# Side-chain mutations in a minibinder against a Streptomyces NIPSNAP domain

A tryptophan on a short helical segment near the C terminus marks the binding site on the target, a NIPSNAP domain-containing protein from Streptomyces. The site continues along a hydrophobic loop to a helix carrying glutamates. An 84-residue minibinder was modelled against this surface, facing it with its second and third helices.

Target sequence: MYLVHVHLRAHPRGHALPDWTAAAVAGRGAEFTGFEHVSVHRNPASGPTVGIFLRARSLEEAEAAAERLWRRSCSAHPSLRDWEFRSAEVPLIALEYHPWLAE

Starting binder sequence: MSFEEIRERLRELLRRIKRGPLSEREVKEAVARFRELIASFLRAAEEAGEGEEGEAREAYRELRRVNRALYKAIGRVEKRRAAQ

Predicted structure:
Amino acid sequence: MYLVHVHLRAHPRGHALPDWTAAAVAGRGAEFTGFEHVSVHRNPASGPTVGIFLRARSLEEAEAAAERLWRRSCSAHPSLRDWEFRSAEVPLIALEYHPWLAE
Amino acid sequence: MSFEEIRERLRELLRRIKRGPLSEREVKEAVARFRELIASFLRAAEEAGEGEEGEAREAYRELRRVNRALYKAIGRVEKRRAAQ
Repeated sequence: MYLVHVHLRAHPRGHALPDWTAAAVAGRGAEFTGFEHVSVHRNPASGPTVGIFLRARSLEEAEAAAERLWRRSCSAHPSLRDWEFRSAEVPLIALEYHPWLAE
Repeated sequence: MSFEEIRERLRELLRRIKRGPLSEREVKEAVARFRELIASFLRAAEEAGEGEEGEAREAYRELRRVNRALYKAIGRVEKRRAAQ
């Protein structure tokens, strides 16, 4: 199980990601083997971010799948292209996802 | 700590991770060291001037390489724990 963050550039006119973004991504996600869940984060400090939870055989496969899912979502919903894709990467390691690291 | 020093310590950590399978204890130690280097990077980035963008970018790239290597090491430990 991987969490992948799709990092987006801010909208040119400052608009937040639409309220329907998570549903749109989830709709395309149903077509992907291993897709589990999506969340949308509107944190101003890190910019707009879409969190995609995926089962995959490797970290590299998970990151590639998250990018493909985002691109498919933009194809189905072209207005999402206003938030330019920057990267798809697993977040920096956090202890809450791996509790035994703190043991 | 400078970006060059952070890069060097990240490269050293990456080499240690890549030399062979880490035990659970060794993974914990590597993650703790990595998190200290993340904190050092963030402080250096806050203090960085215009002339340091290239160095910051290189240090961040190295930080991501270590992050990927640690994810794999963590995954191997978790697989072993699940098999017990």

All structures and effects on binding were computed predictions rather than measurements. Each candidate carried one binder mutation and was compared with the incumbent, the best design up to that point, from which it was made.

## 1. Glu24 to Tyr

Glu24 to Tyr was predicted to have little effect on binding. On helix 2, Glu24 had rested against target Trp100, close to the like charge of target Glu103. Tyrosine kept the packing and hydrogen-bonded to Glu103, but binder Arg81 lost its contacts with both residues. Gain and loss may have cancelled, and the starting design remained the incumbent.

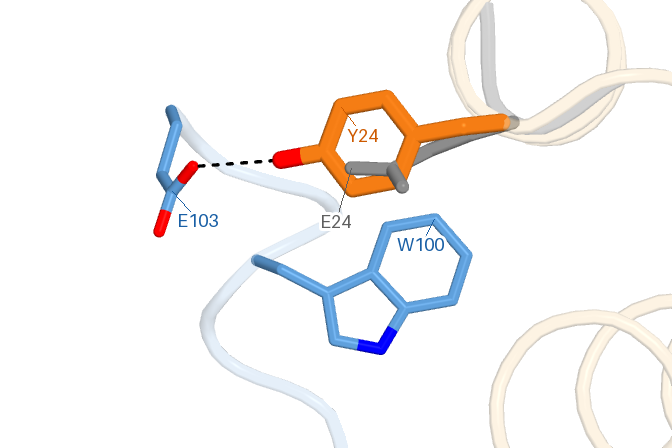
Binder Glu24 to Tyr beside target Trp100 and Glu103, with the old side chain in gray, the new one in orange and target residues in blue. These views use one predicted model apiece and draw its polar contacts as dashes; the text follows the consensus of the predictions, so the two can differ.

## 2. Asn67 to Ile

When introduced into helix 3, Asn67 to Ile was predicted to impair binding. The asparagine had hydrogen-bonded to the target backbone at Pro91 and Ile93 while touching Leu92. Isoleucine packed against Leu92 and Leu95 but could form no such bonds, and binder Arg64 lost hold of target Glu89. Even this hydrophobic loop apparently needed a polar partner for its backbone. The mutation was discarded.

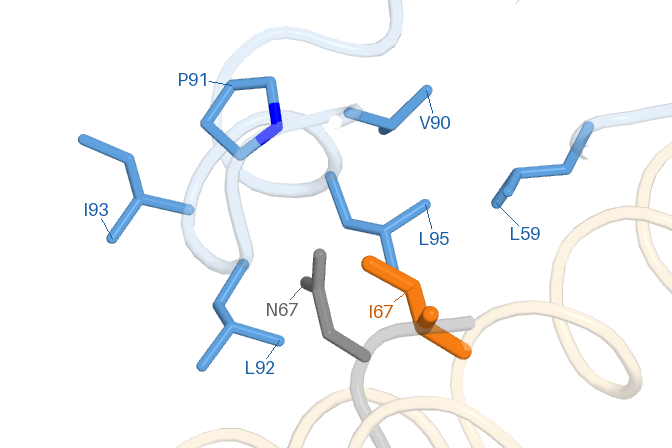
Asn67 to Ile, with target Leu59, Val90 to Ile93 and Leu95.

## 3. Arg64 to Met

Upon mutation of Arg64 to Met, the complex was predicted to form less readily. The helix 3 arginine had made a salt bridge with Glu89, on a target strand. Methionine lay against target Leu92 instead, and binder Tyr60 also lost its hydrogen bond to Glu89. The hydrophobic contact seemingly did not repay these polar losses, so Arg64 was retained.

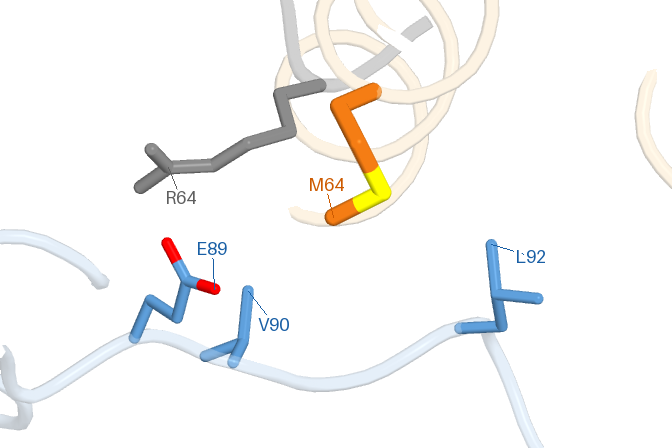
Arg64 to Met, with target Glu89, Val90 and Leu92.

## 4. Arg35 to Ala

The Arg35 to Ala variant was predicted to be about as able to bind the target as the incumbent. From helix 2, Arg35 had reached the backbone of target Ile93 and leaned on Leu95. Alanine made no lasting contact, while binder Arg64 gained one with target Leu92. The Arg35 contacts thus appeared dispensable, but their removal offered no advantage and was not adopted.

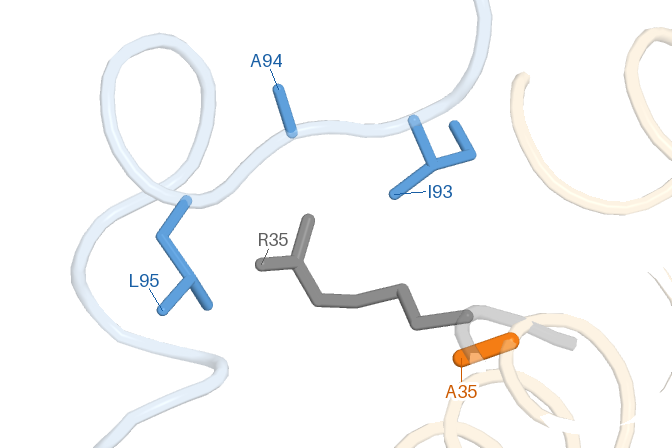
Arg35 to Ala, with target Ile93, Ala94 and Leu95.

## 5. Glu78 to Ala

Glu78 to Ala left predicted binding essentially unchanged. Late in helix 3, the glutamate had hydrogen-bonded to target His98 and Trp100 and packed against the latter. Alanine only grazed Trp100, with which binder Val27 also lost contact. These hydrogen bonds may have been worth little more than the bonds to water they replaced. The incumbent stood.

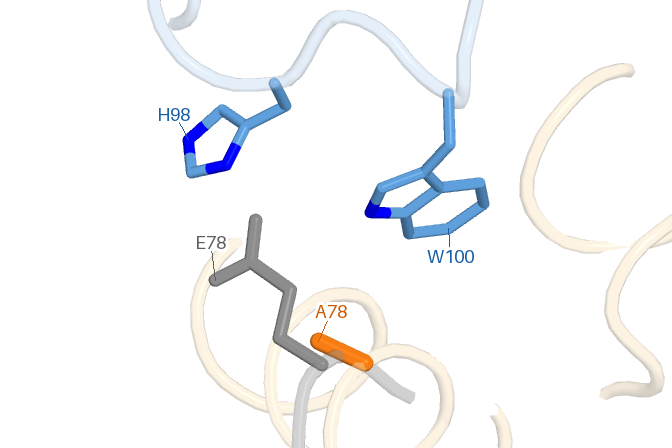
Glu78 to Ala, with target His98 and Trp100.

## 6. Tyr71 to Gln

When introduced into this binder, Tyr71 to Gln impaired predicted binding. In the middle of helix 3, the tyrosine had packed against target Leu59, Val90 and Ile93 and hydrogen-bonded to the Pro91 backbone. The variant could not be placed reliably on the target, so its contacts were unknown. Loss of the ring from a hydrophobic patch was a plausible cause, and the candidate was dropped.

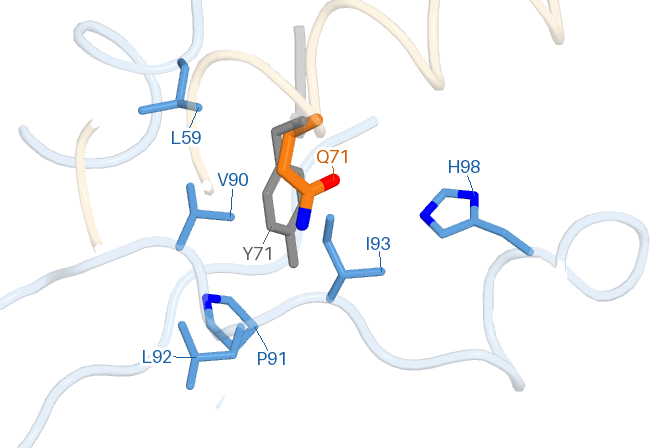
Tyr71 to Gln, with target Leu59, Val90 to Ile93 and His98.

## 7. Tyr71 to Trp

Upon mutation of Tyr71 to Trp, the complex was predicted to form more readily. Tryptophan preserved the Pro91 backbone bond and the packing on Val90 and Ile93, and gave up Leu59 while reaching target Tyr2, Leu3 and His98. The larger ring probably filled this patch more completely while still supplying a hydrogen-bond donor.

Nearby, binder Lys72 settled against target Leu59, Arg68 paired with target Glu60, and Arg64 touched target Leu92. Binder Tyr60 and Ile74 lost their respective contacts with target Glu89 and Leu101. This candidate became the incumbent.

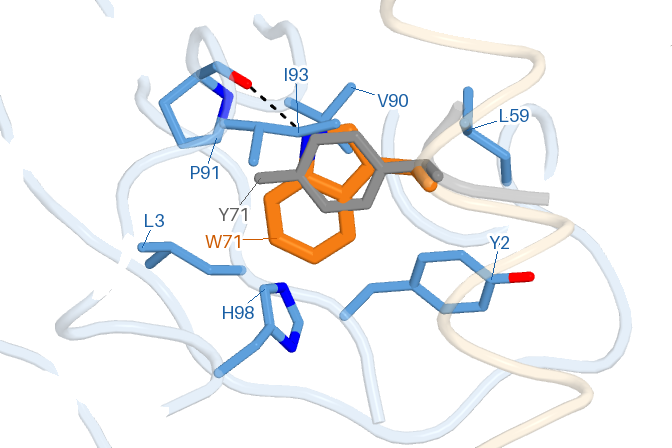
Tyr71 to Trp, with target Tyr2, Leu3, Leu59, Val90, Pro91, Ile93 and His98.

## 8. Lys72 to Glu

The Lys72 to Glu variant was expected to be less able to bind the target. The helix 3 lysine had lain against target Leu59 and formed a salt bridge with Glu60. Glutamate made only a hydrogen bond to the Leu59 backbone, and binder Trp71 lost touch with target Leu3 and His98. A negative charge probably suited this acidic helix poorly, and Lys72 was kept.

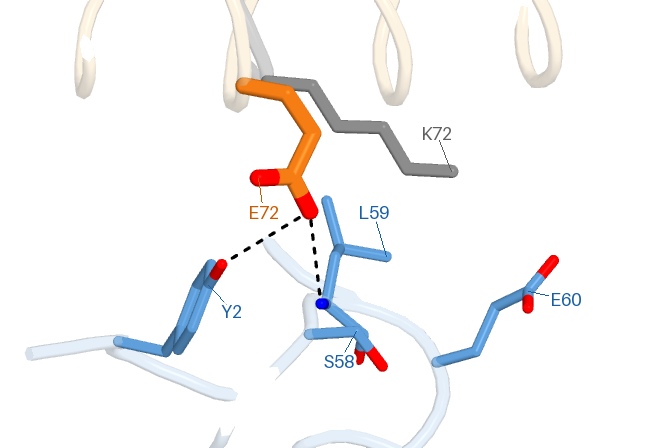
Lys72 to Glu, with target Tyr2, Ser58, Leu59 and Glu60.

## 9. Arg81 to Gln

Arg81 to Gln greatly weakened predicted binding. Near the end of helix 3, the arginine had packed against target Trp100 and paired with Glu103, tasks ill suited to a shorter, neutral side chain. No dependable binding arrangement emerged for the variant, which was discarded. The same Arg81 contacts had vanished harmlessly in candidate 1, perhaps because Tyr24 engaged Glu103 instead, so the explanation remained tentative.

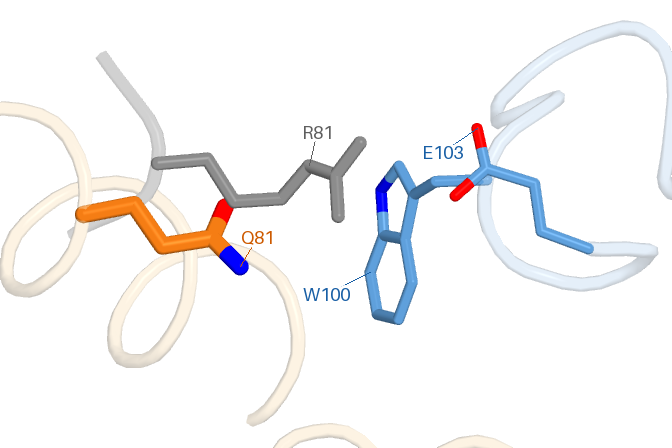
Arg81 to Gln, overlaid on the incumbent's pose, with target Trp100 and Glu103.

## 10. Glu24 to Ser

When introduced into this binder, Glu24 to Ser was predicted to impair binding severely. Serine removed the like charge near target Glu103 but scarcely reached Trp100. Binder Glu78 lost its hydrogen bond to Trp100, and Trp71 lost target Tyr2 and Leu3, although Lys28 gained a bond to the Trp100 backbone. Since tyrosine had been tolerated earlier, enough bulk to cover Trp100 seemed to matter more than charge here. Glu24 was retained.

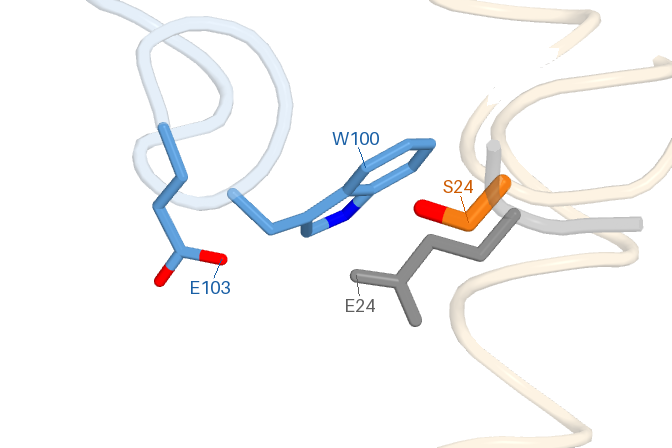
Glu24 to Ser, with target Trp100 and Glu103.

## 11. Gly75 to Ala

Upon mutation of Gly75 to Ala, the modelled complex formed far more readily. Glycine, one helical turn beyond Trp71, had made no persistent contact with the target. The added methyl group packed against target Tyr2, while binder Arg64 lost its contact with target Leu92. Alanine probably filled a small gap, and may also have steadied helix 3, since it favors helices much more than glycine does. The new incumbent carried both Trp71 and Ala75.

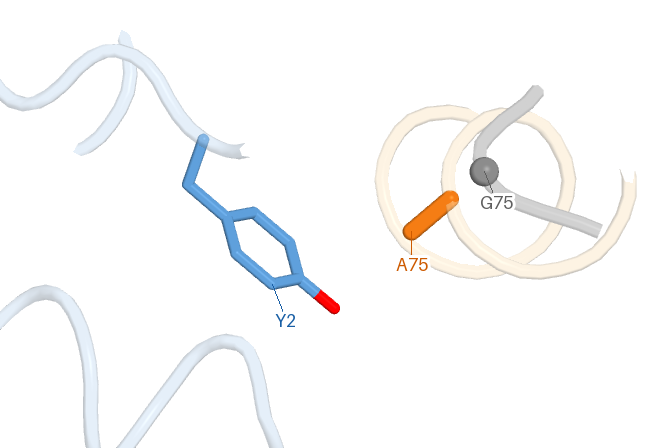
Gly75 to Ala, with target Tyr2.

## 12. Trp71 to Gln

The Trp71 to Gln variant was predicted to be far less able to bind the target. In the incumbent, the ring had touched target Tyr2, Leu3, Val90, Pro91, Ile93, Tyr97 and His98. Glutamine kept the Pro91 backbone bond but packed only against Ile93, which binder Val31 and Phe34 now also touched. Together with candidates 6 and 7, this suggested that the hydrogen bond was insufficient without a broad aromatic surface. Trp71 stayed.

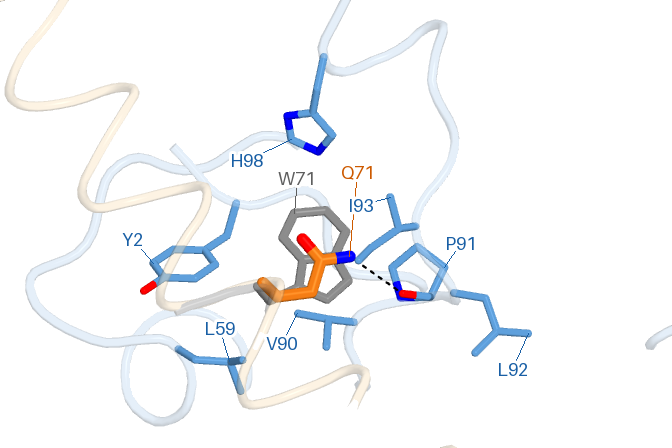
Trp71 to Gln, with target Tyr2, Leu59, Val90 to Ile93 and His98.

## 13. Leu63 to Ile

Leu63 to Ile had no appreciable effect on predicted binding. This binder leucine, early in helix 3, had packed against target Leu92, whereas its differently branched isomer made only glancing contact. Close packing at this position appeared to contribute little, and the incumbent was unchanged.

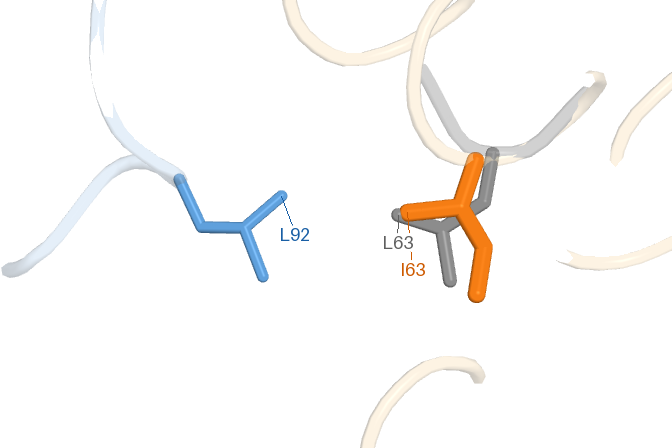
Leu63 to Ile, with target Leu92.

## 14. Ile74 to Val

When introduced into helix 3, Ile74 to Val left predicted binding about the same. Though one carbon smaller, valine kept the packing against target Ile93, His98 and Trp100. Binder Phe34, Ile38 and Trp71 gained contacts with target Ile93, Leu92 and Leu59, respectively. Either compact, branched side chain seemed to fit, and Ile74 was retained.

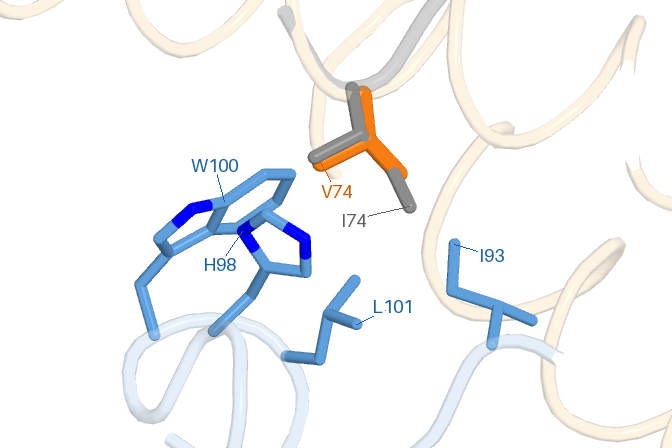
Ile74 to Val, with target Ile93, His98, Trp100 and Leu101.

## 15. Val77 to Glu

Upon mutation of Val77 to Glu, the complex was predicted to form about as readily. Both side chains packed against target Trp100 from helix 3. Glutamate could presumably offer its methylene groups to the ring while leaving its charge in water. The mutation was not carried forward.

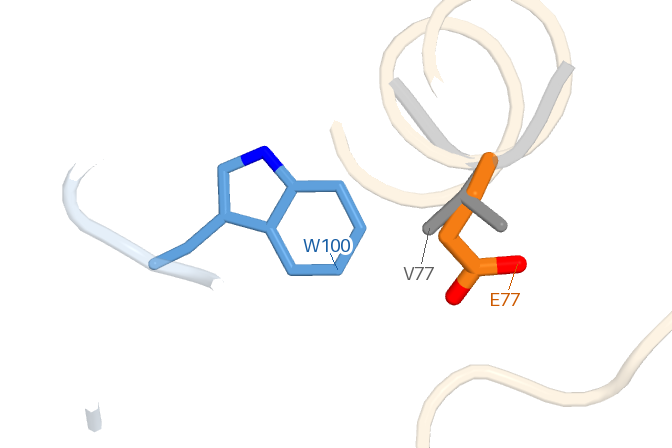
Val77 to Glu, with target Trp100.

## 16. Arg68 to Lys

The Arg68 to Lys variant was expected to bind the target less well. From helix 3, arginine had packed against target Leu59 and bridged to both target Glu60 and Glu63. Lysine kept Leu59 and Glu63 but lost Glu60, while binder Ile38 gained contact with target Leu92. With charge conserved, the broader reach of the guanidinium group was the likely difference. Arg68 was kept.

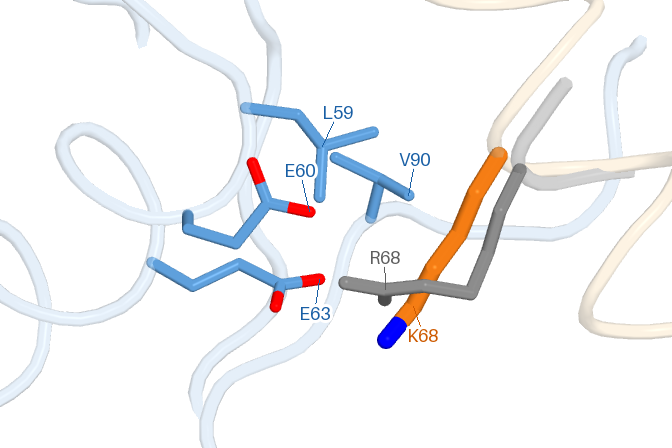
Arg68 to Lys, with target Leu59, Glu60, Glu63 and Val90.

## 17. Lys28 to Arg

Lys28 to Arg was predicted to make little difference to binding. The helix 2 lysine had packed against target Trp100 and Leu101 and hydrogen-bonded to the Glu103 backbone. Arginine bonded to the Trp100 backbone instead and packed against Leu101 and Glu103. The target's C-terminal segment apparently accommodated either long, basic side chain, and the incumbent stood.

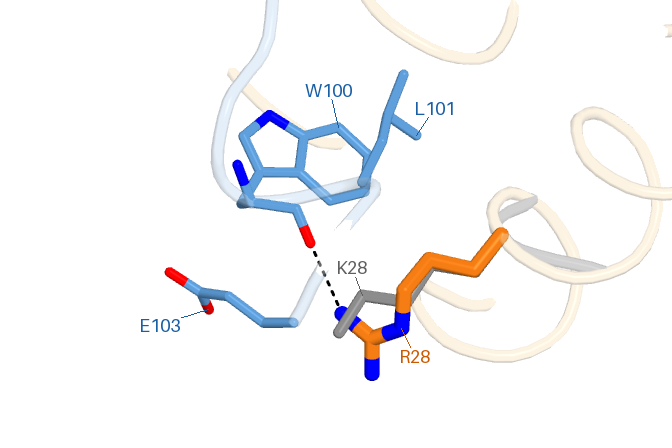
Lys28 to Arg, with target Trp100, Leu101 and Glu103.

## 18. Ile74 to Tyr

When introduced into this binder, Ile74 to Tyr greatly impaired predicted binding. Tyrosine kept the isoleucine's packing partners, added target Leu101, and hydrogen-bonded to His98 and Trp100. However, binder Trp71 lost target Tyr97, Glu78 lost its bond to target His98, and helix 2 exchanged contact with target Leu95 for contacts with Ile93 and Ala94. Given that valine was tolerated, the ring may have crowded its neighbors despite its added contacts. The candidate was discarded.

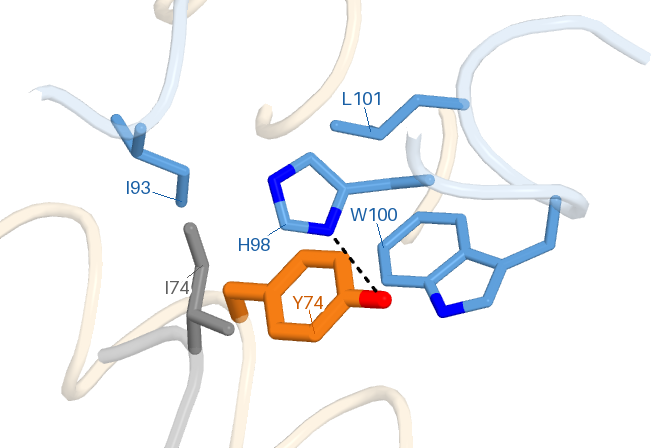
Ile74 to Tyr, with target Ile93, His98, Trp100 and Leu101.

## 19. Glu78 to Lys

Upon mutation of Glu78 to Lys, the complex was predicted to form far less readily. Glutamate had hydrogen-bonded to target His98, Trp100 and the Met1 backbone. Lysine still packed against Trp100 and engaged His98, but lost the other bonds, and binder Lys28 lost its bond to the target Glu103 backbone.

Because alanine had been tolerated in the starting design, lost bonds alone were an uncertain explanation. A positive charge near the target's N terminus and binder Arg81 may have been unfavorable. Glu78 was retained.

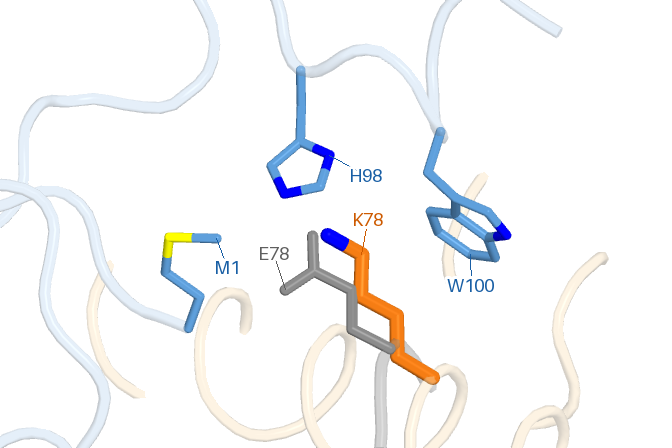
Glu78 to Lys, with target Met1, His98 and Trp100.

## Final design and preferences of the target

The best design was candidate 11, which combined Tyr71 to Trp with Gly75 to Ala. It was predicted to bind far better than the starting design, and its interface was modelled with confidence.

Final binder sequence: MSFEEIRERLRELLRRIKRGPLSEREVKEAVARFRELIASFLRAAEEAGEGEEGEAREAYRELRRVNRALWKAIARVEKRRAAQ

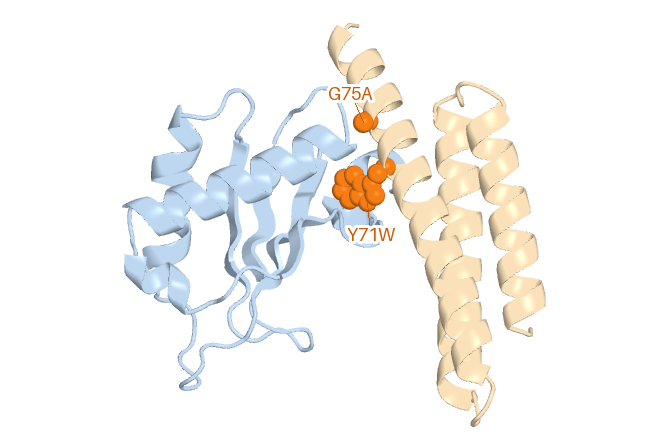
The final complex, with the target in pale blue, the binder in pale orange and the side chains that differ from the start as orange spheres.

The predictions favored an interface centered on helix 3. They preferred tryptophan at binder position 71, covering the patch around target Tyr2, Val90 and Ile93 while bonding to the Pro91 backbone, and alanine over glycine at 75, against target Tyr2. Position 67 called for a polar partner for the loop backbone, such as asparagine, and position 74 for a compact hydrophobic residue, isoleucine or valine.

Around this center, the predictions favored Arg68 and Lys72 opposite target Glu60 and Glu63, Arg81 beside target Trp100 and Glu103, and enough bulk at 24 to cover Trp100. Arginine was preferred to methionine at 64, although it had no steady contact in the final model. Binder positions 28, 35, 63 and 77 tolerated the substitutions tried.

The changes to avoid, according to these predictions, were glutamine at 71 or 81, serine at 24, isoleucine at 67, lysine at 68, a bulky ring at 74, and charge reversal at 72 or 78.